# Editing an antibody against a Roseiflexus bL12 domain protein

The target is a Roseiflexus protein annotated as containing the C-terminal domain of large ribosomal subunit protein bL12. The sequence used here may be just one domain of it.

Target: MDSLERERLSTLMKQVHLLERKVDFLLQHLHLEYQEEEPGLMVRPQIEALLKQGKQIEAIKLYRLETGLGLKEAKDAIEKIDKELKGKR

The binder is an antibody Fv, with a heavy and a light variable domain.

Starting design: VH: QVQLQQSGAELVKPGASVKLSCKASGYNFILYSMNWVRQRPEQGLEWIGWIIPYIDLEQYNEKFKGKATLTTDTSSSTAYMQLSRLTSEDSAVYFCARGSRVYPFAYWGQGTLVTVSA VL: DIVMTQSPATLSVTPGDRVSLSCRASQSVSIYLHWYQQKSHESPRLLIKYRNQLASGIPSRFSGSGSGSDFTLSINSVEPEDVGVYYCQNGGHLPLTFGAGTKLELK

Predicted structure:
Amino acid sequence: MDSLERERLSTLMKQVHLLERKVDFLLQHLHLEYQEEEPGLMVRPQIEALLKQGKQIEAIKLYRLETGLGLKEAKDAIEKIDKELKGKR
Amino acid sequence: QVQLQQSGAELVKPGASVKLSCKASGYNFILYSMNWVRQRPEQGLEWIGWIIPYIDLEQYNEKFKGKATLTTDTSSSTAYMQLSRLTSEDSAVYFCARGSRVYPFAYWGQGTLVTVSA
Amino acid sequence: DIVMTQSPATLSVTPGDRVSLSCRASQSVSIYLHWYQQKSHESPRLLIKYRNQLASGIPSRFSGSGSGSDFTLSINSVEPEDVGVYYCQNGGHLPLTFGAGTKLELK
């Protein structure tokens, strides 16, 4: 990463921090609390369907596509979900 | 803006096959699901299946396995659905729809009317 | 398959009315319930996602509530342009399934 790219990254990080503070201000003004959703919540039903079909690799791919997480993190998450499903059977 | 342009109406005979197209623009085609939905006359909506090109994955409503085959051509950003061994029960409007990743369906094509008639 | 039951089948209203449309799932779909509007000769339009989130470009007179197996779409002041059929969709279990729809019409 060259010095120009590093400076742009620093500027973007400052902009993100400012946006986070603005969002926090609005939430306080509206008397709201943001609850962060579990990664992959929006595709959870499809993940579960794939796991019930024995398609773990496909479930990992879909989870990564939705969440943007790395392979290790996604694999760990899918294994956890799979254990949860087998515990319910 | 996201646009889904579907192929024109089809008039076909029983027993034939038809291949419907849905050309996408305004987004990264391979990263999102393309879904297909059937609406028969005076009836509601039926989900047929979905396909995500980037992960080379498709799933079907069991009702449509063997009837519908979903494919894509990523170079032209076009999704296809082939319907085989058509009967009068297959006469319907067929929509393509893009989800956020898989669903809900935020973007819809205009629909393709398929009429199966002897 | 999860059966989505919508009631009433038809709802006749006067502009300005507050209305509620019911959707019941045969099994819990958790938060994975979506609502669509379809006007005559048009494609469906996403209204509400994940039971209670307003889709982009949808007027604030629309709202959704519920979880599990009982859901409601509300319009706090119906306008003439709201005429059409409203479908709820199960997104919690495959296959994805739709209700039969509630037809909203003007009196």

The site of interest is a mostly helical region from target Glu37 to Glu66, mixing hydrophobic, polar and charged side chains. Residues are numbered sequentially along each chain, not by an antibody numbering scheme.

All structures and outcomes here are computed predictions, untested by experiment. Each variant is compared with the parent, the best design so far. The first parent is the starting design, which the model cannot place reliably on the target.

## 1. CDR-L1 and CDR-L2

What happens with light I31L, Y32M and Y50G?

Prediction: The variant underperforms in silico. The edits reshape one aliphatic side chain and remove two aromatic rings. Neither design settles into a reliable pose, so contacts cannot explain the difference.

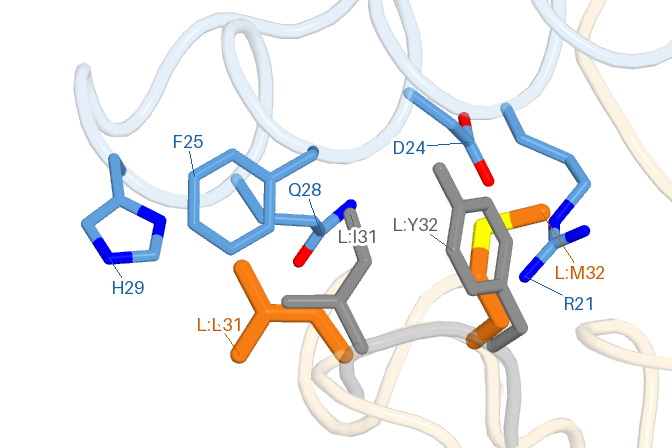
Light Y32M and I31L near target Arg21, Asp24 and Phe25, with the old binder overlaid on the new pose, old side chains gray, new ones orange and target residues blue. Only one of the repeated predictions is pictured each time, with dashes for its possible hydrogen bonds; the discussion ignores those that don't recur across predictions.

## 2. CDR-H2

How does the design respond to heavy I52F and I55D?

Prediction: The predicted effect is negative. One isoleucine becomes a larger aromatic residue and the other an acid. Placement remains uncertain, leaving no interface from which to read a cause.

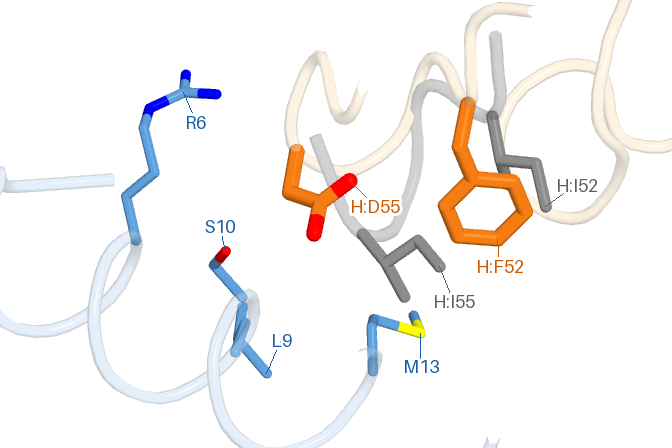
Heavy I52F and I55D near target Arg6, Leu9 and Met13, with the old binder overlaid on the new pose.

## 3. CDR-L3

What does light G92E do?

Prediction: This variant is less likely to bind, by the model. Glutamate adds charge and restricts a backbone that glycine leaves flexible, but without a dependable pose the reason is unknown.

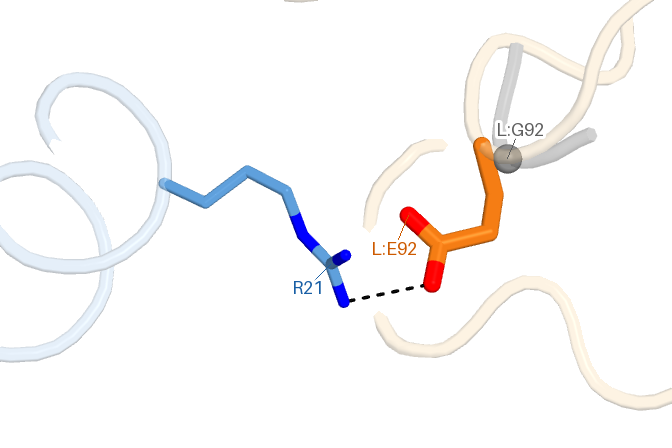
Light G92E near target Arg21, with the old binder overlaid on the new pose.

## 4. CDR-H2, CDR-H3 and CDR-L2

How do heavy I55Q and R101T fare with light Y50W?

Prediction: The combination is predicted to be damaging. It makes a hydrophobic position polar, removes a positive charge and enlarges a ring, and the binder still has no clear place on the target. The starting design remains the parent.

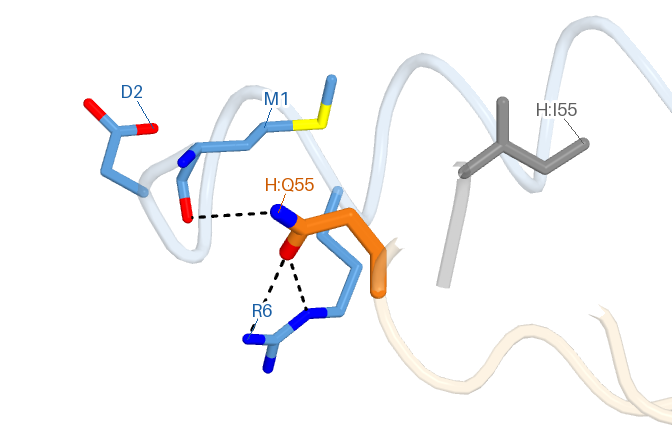
Heavy I55Q near target Met1, Asp2 and Arg6, with the old binder overlaid on the new pose.

## 5. CDR-H2 and CDR-H3

What follows from heavy Q59M, V102G and Y103F?

Prediction: The variant outperforms in silico, and a credible pose appears. Heavy Met59 rests against target Ala49 and Leu50, heavy Phe103 lies against target Gln46, and heavy Gly102 brushes target Met42 and Gln46.

Methionine plausibly suits its nonpolar partners better than glutamine would, while the other edits remove bulk and a hydroxyl close to the helix. No single edit can take the credit. All three carry forward in the new parent.

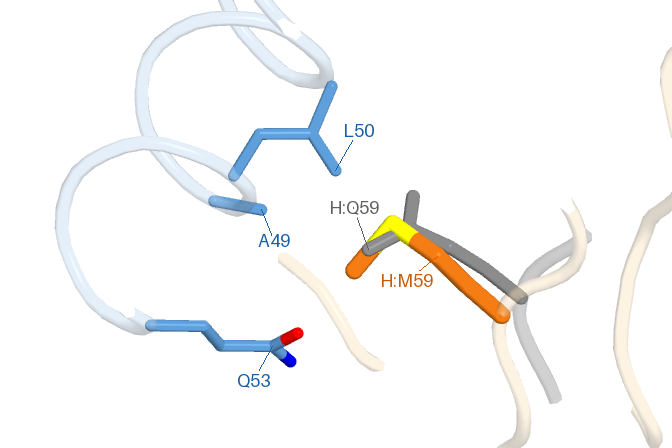
Heavy Q59M with target Ala49, Leu50 and Gln53.

## 6. CDR-L1 and CDR-L3

What is the effect of light I31V and G91W?

Prediction: The predicted effect is strongly negative. In the parent, light Ile31 grazes target Leu41 and light Gly91 grazes target Pro45. The variant has no reliable pose. Tryptophan may not fit where glycine approaches the helix, though shortening Ile31 could also contribute.

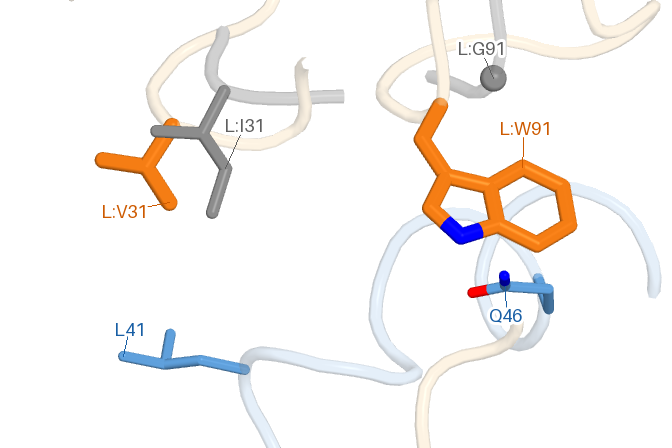
Light G91W and I31V with target Leu41 and Gln46.

## 7. CDR-H2 and CDR-L1

Where do heavy W50F and I52T, plus light Y32F, leave the design?

Prediction: It underperforms by a wide margin in silico, losing its defined pose. In the parent, heavy Trp50 lies against target Gln46, and heavy Ile52 lightly contacts target Leu62 and Leu65. Light Tyr32 covers target Leu41 and Pro45 and hydrogen-bonds to the Leu41 backbone.

Phenylalanine lacks the hydroxyl for that bond, but both heavy edits also remove nonpolar surface, so the cause is unresolved.

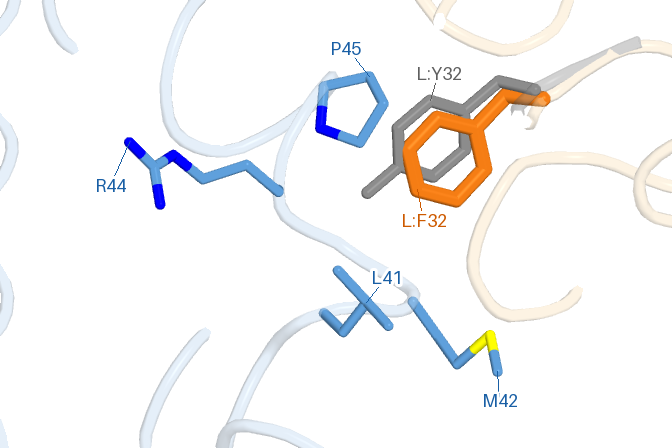
Light Y32F near target Leu41, Met42 and Pro45, with the variant overlaid on the parent's pose.

## 8. CDR-L3

How does light G92F compare with the parent?

Prediction: It is much less likely to bind, by the model. Light Gly92 just reaches target Pro45, and with phenylalanine the pose becomes uncertain. Glutamate also fared poorly here, suggesting that the loop needs glycine's small size or backbone freedom.

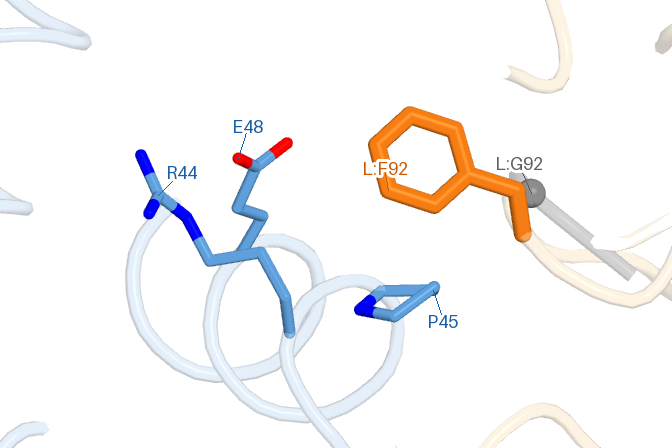
Light G92F near target Arg44, Pro45 and Glu48, with the variant overlaid on the parent's pose.

## 9. CDR-H3

What happens with heavy F103Q alone?

Prediction: The edit is predicted to be highly damaging. Heavy Phe103 rests against target Gln46, whereas the glutamine variant cannot be placed reliably. Although the partner is polar, a flat, nonpolar ring seems to support this contact better than a flexible amide.

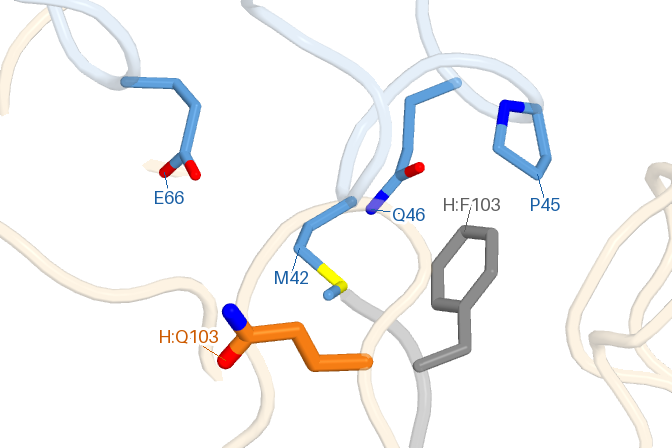
Heavy F103Q near target Met42, Pro45 and Gln46, with the variant overlaid on the parent's pose.

## 10. CDR-H1, CDR-L2 and CDR-L3

What comes of heavy L31I with light Y50N and G91A?

Prediction: The variant falls far behind in silico, with no settled pose. In the parent, heavy Leu31 skims target Leu65, light Tyr50 leans on target Met42, and light Gly91 skims target Pro45. Asparagine may be too polar for Met42, or even alanine too large at position 91; the edits cannot be separated.

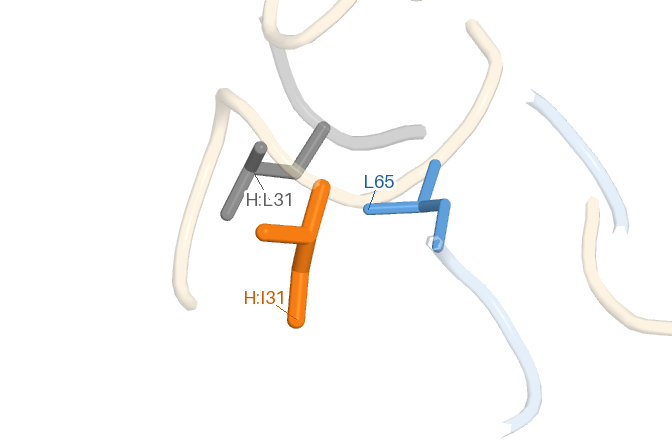
Heavy L31I with target Leu65.

## 11. CDR-H2

What does heavy I55E do?

Prediction: Its predicted effect is sharply negative. Heavy Ile55 sits against target Lys61 and Leu62, and glutamate leaves the pose undefined. A nearby lysine might seem to invite an acid, but lysine also has a long hydrocarbon stem. This position probably relies on nonpolar contact.

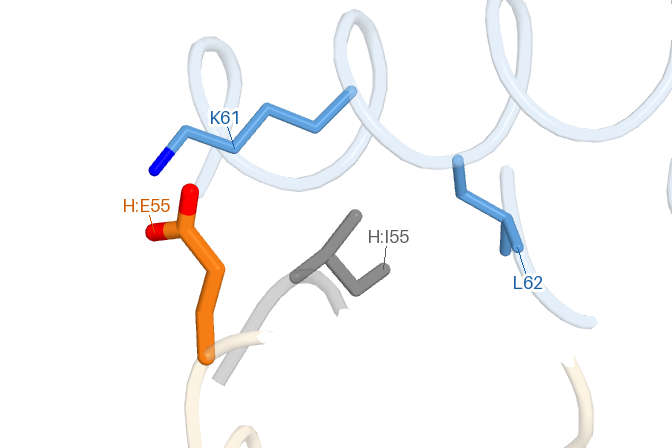
Heavy I55E near target Lys61 and Leu62, with the variant overlaid on the parent's pose.

## 12. CDR-H1 and CDR-H3

How do heavy L31T and G102L fare?

Prediction: Binding becomes far less likely, by the model, and no dependable pose remains. The parent has light contacts from heavy Leu31 to target Leu65 and from heavy Gly102 to target Met42 and Gln46. Threonine offers less hydrophobic surface, while leucine may crowd CDR-H3 away from the helix. Either could be responsible.

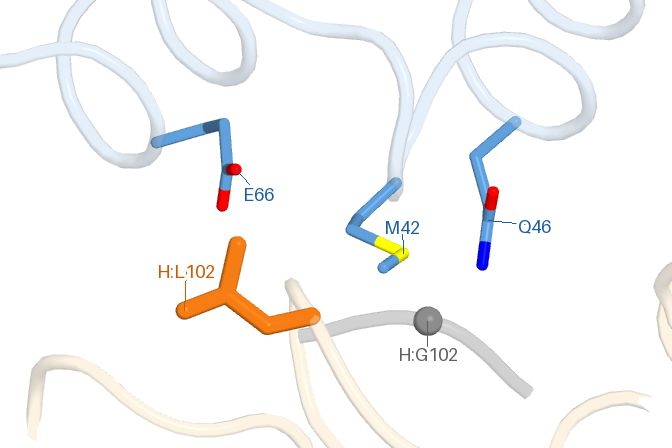
Heavy G102L with target Met42, Gln46 and Glu66.

## 13. CDR-H2

What is the result of heavy I52V and I55T?

Prediction: The pair is predicted to be very damaging. Both edits keep a branched side chain but shorten it, and threonine adds a hydroxyl. The isoleucines had reached target Lys61, Leu62 and Leu65 between them, so thinner hydrophobic cover may explain why the pose is lost.

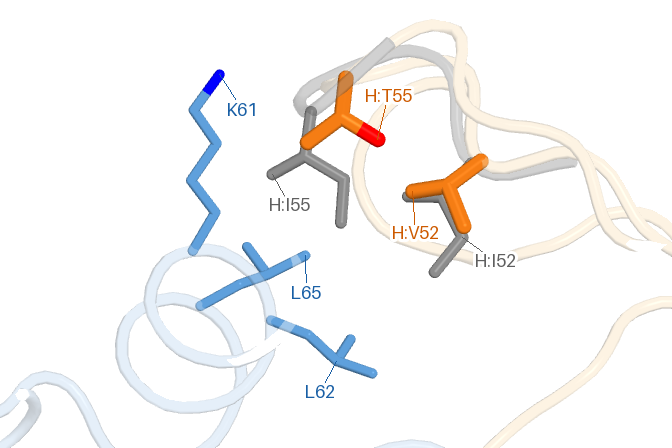
Heavy I55T and I52V near target Lys61, Leu62 and Leu65, with the variant overlaid on the parent's pose.

## 14. CDR-H2

How does the design respond to heavy L57V?

Prediction: The variant greatly outperforms in silico. Heavy Val57 keeps leucine's contacts with target Leu50 and Glu58 and adds target Lys55. The pose shifts: heavy Tyr54 meets target Lys61, and heavy Ile55 trades target Leu62 for Leu50 and Glu58.

The shorter side chain seems to let the whole loop seat more snugly, so the benefit extends to its neighbours. L57V joins the parent.

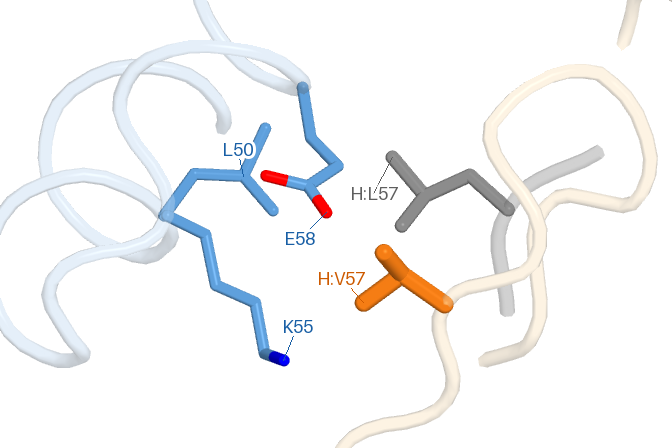
Heavy L57V with target Leu50, Lys55 and Glu58.

## 15. CDR-H2 and CDR-L1

What follows from heavy I55M and light Y32F?

Prediction: The predicted effect is strongly negative, and the pose is no longer reliable. Methionine is hydrophobic but may not reproduce the fit of heavy Ile55 against target Leu50, Glu58 and Lys61. Light Y32F again removes the hydrogen bond to the target Leu41 backbone. That makes the hydroxyl a suspect, although this edit is never tested alone.

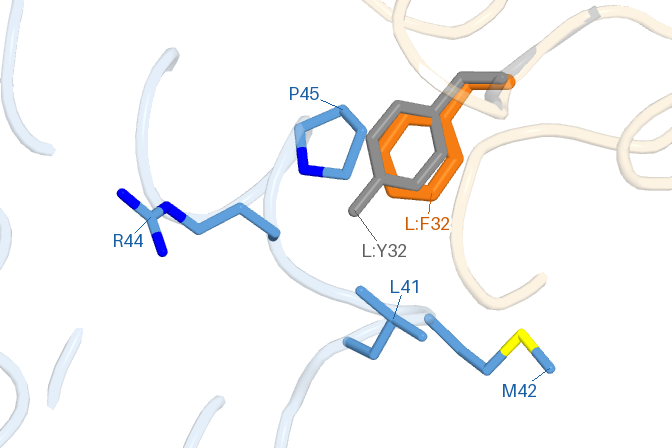
Light Y32F near target Leu41, Met42 and Pro45, with the variant overlaid on the parent's pose.

## 16. CDR-L3

What happens with light L94D?

Prediction: The variant underperforms badly in silico. Light Asp94 still contacts target Ala49, as leucine did, but a methyl group offers its charge no partner, which is probably costly.

The heavy chain changes too: Leu31 loses target Leu65, Tyr54 loses target Lys61, and Ile55 moves from target Leu50 back to Leu62. Keeping a local contact does not guarantee keeping the wider interface.

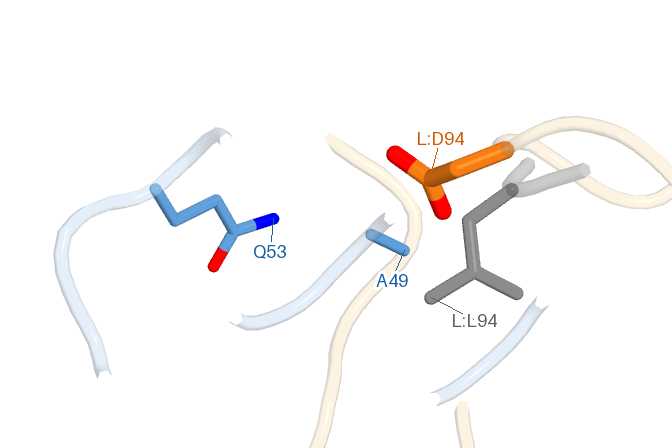
Light L94D near target Ala49 and Gln53, with the old binder overlaid on the new pose.

## 17. CDR-H3 and CDR-L2

What do heavy S100N and light Y50P do together?

Prediction: The pair is predicted to be advantageous. Heavy position 100 makes no consistent target contact before or after, and light Pro50 rests on target Met42 as tyrosine did. The gain appears at unedited heavy Arg101, which forms a salt bridge with target Glu37.

Either edit might help position that arginine, and proline keeps a nonpolar face toward Met42. Both carry forward.

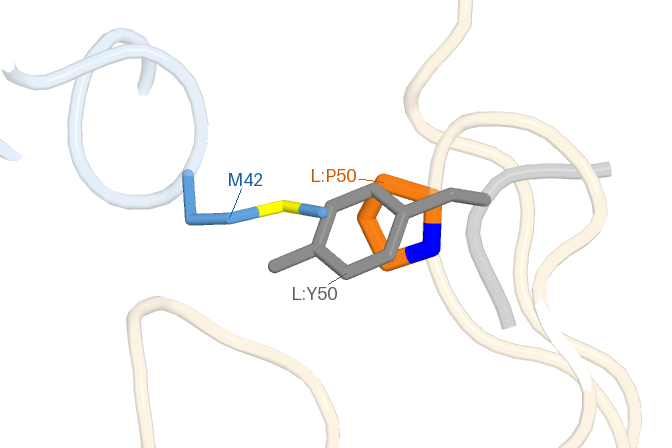
Light Y50P with target Met42.

## 18. CDR-H3 and CDR-L3

How do heavy F103Y and light G91N compare with the parent?

Prediction: This variant is far less likely to bind, by the model. Heavy Tyr103 contacts target Met42, abandoning phenylalanine's position against Pro45 and Gln46. Light Asn91 grazes Gln46 as well as Pro45.

Heavy Arg101 gains target Leu65, and light Arg51 forms a salt bridge with target Glu37. However, heavy Tyr54 loses target Lys61, and heavy Ile55 loses target Leu50 and Glu58. Added polar bulk near Pro45 may displace the binder, at a cost the new contacts do not repay.

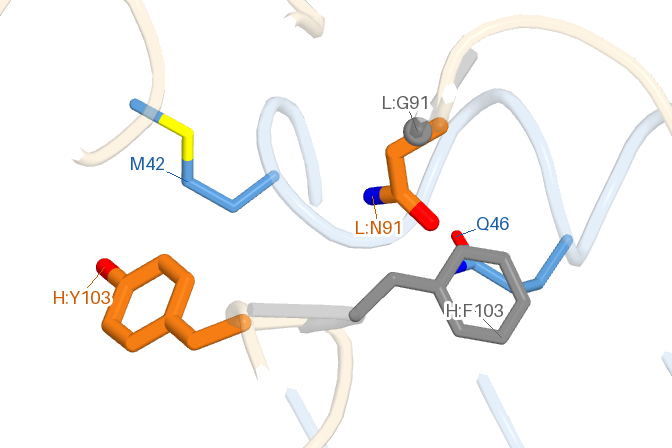
Heavy F103Y and light G91N near target Met42 and Gln46, with the old binder overlaid on the new pose.

## What this target wants from a binder

The best design is variant 17, carrying heavy L57V, Q59M, S100N, V102G and Y103F, and light Y50P. It far outperforms the starting design in silico, and the model is confident in its interface.

Final design: VH: QVQLQQSGAELVKPGASVKLSCKASGYNFILYSMNWVRQRPEQGLEWIGWIIPYIDVEMYNEKFKGKATLTTDTSSSTAYMQLSRLTSEDSAVYFCARGNRGFPFAYWGQGTLVTVSA VL: DIVMTQSPATLSVTPGDRVSLSCRASQSVSIYLHWYQQKSHESPRLLIKPRNQLASGIPSRFSGSGSGSDFTLSINSVEPEDVGVYYCQNGGHLPLTFGAGTKLELK

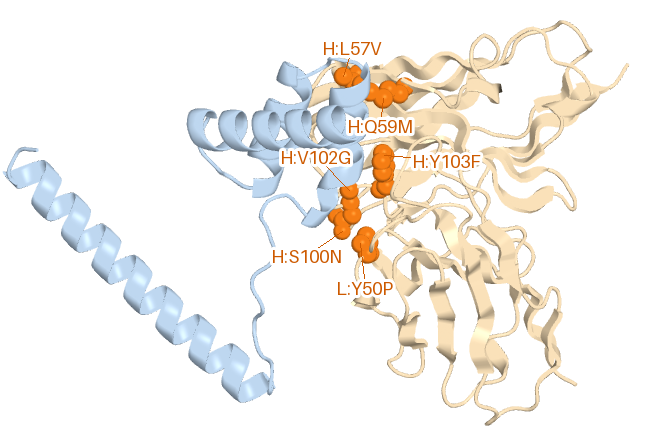
The final complex, with the target pale blue, the binder pale orange and side chains that differ from the start as orange spheres.

The predictions favor a closely fitted hydrophobic CDR-H2. Heavy Ile55 and a compact Val57 meet target Leu50 and Glu58, Met59 spans target Ala49, Leu50 and Gln53, and Tyr54 lies against target Lys61 and Leu65. Heavy Leu31 also covers Leu65.

Around target Pro45 and Gln46, they favor aromatic rings beside glycines. Heavy Trp50 and Phe103 rest against Gln46, the heavy Gly102 backbone hydrogen-bonds to it, and light positions 91 and 92 stay small. Light Tyr32 covers Pro45 and hydrogen-bonds to the target Leu41 backbone. Nonpolar light Ile31, Pro50 and Leu94 meet target Leu41, Met42 and Ala49, respectively. Charge has a place at heavy Arg101, which forms salt bridges with target Glu37 and Glu66.

The clearest things to avoid, by the model, are acids at heavy 55 or light 94, glutamine at heavy 103, and bulk at light 92. Enlarging light Gly91 or heavy Gly102, or removing the light Tyr32 hydroxyl, also looks risky, though that evidence comes only from combined edits.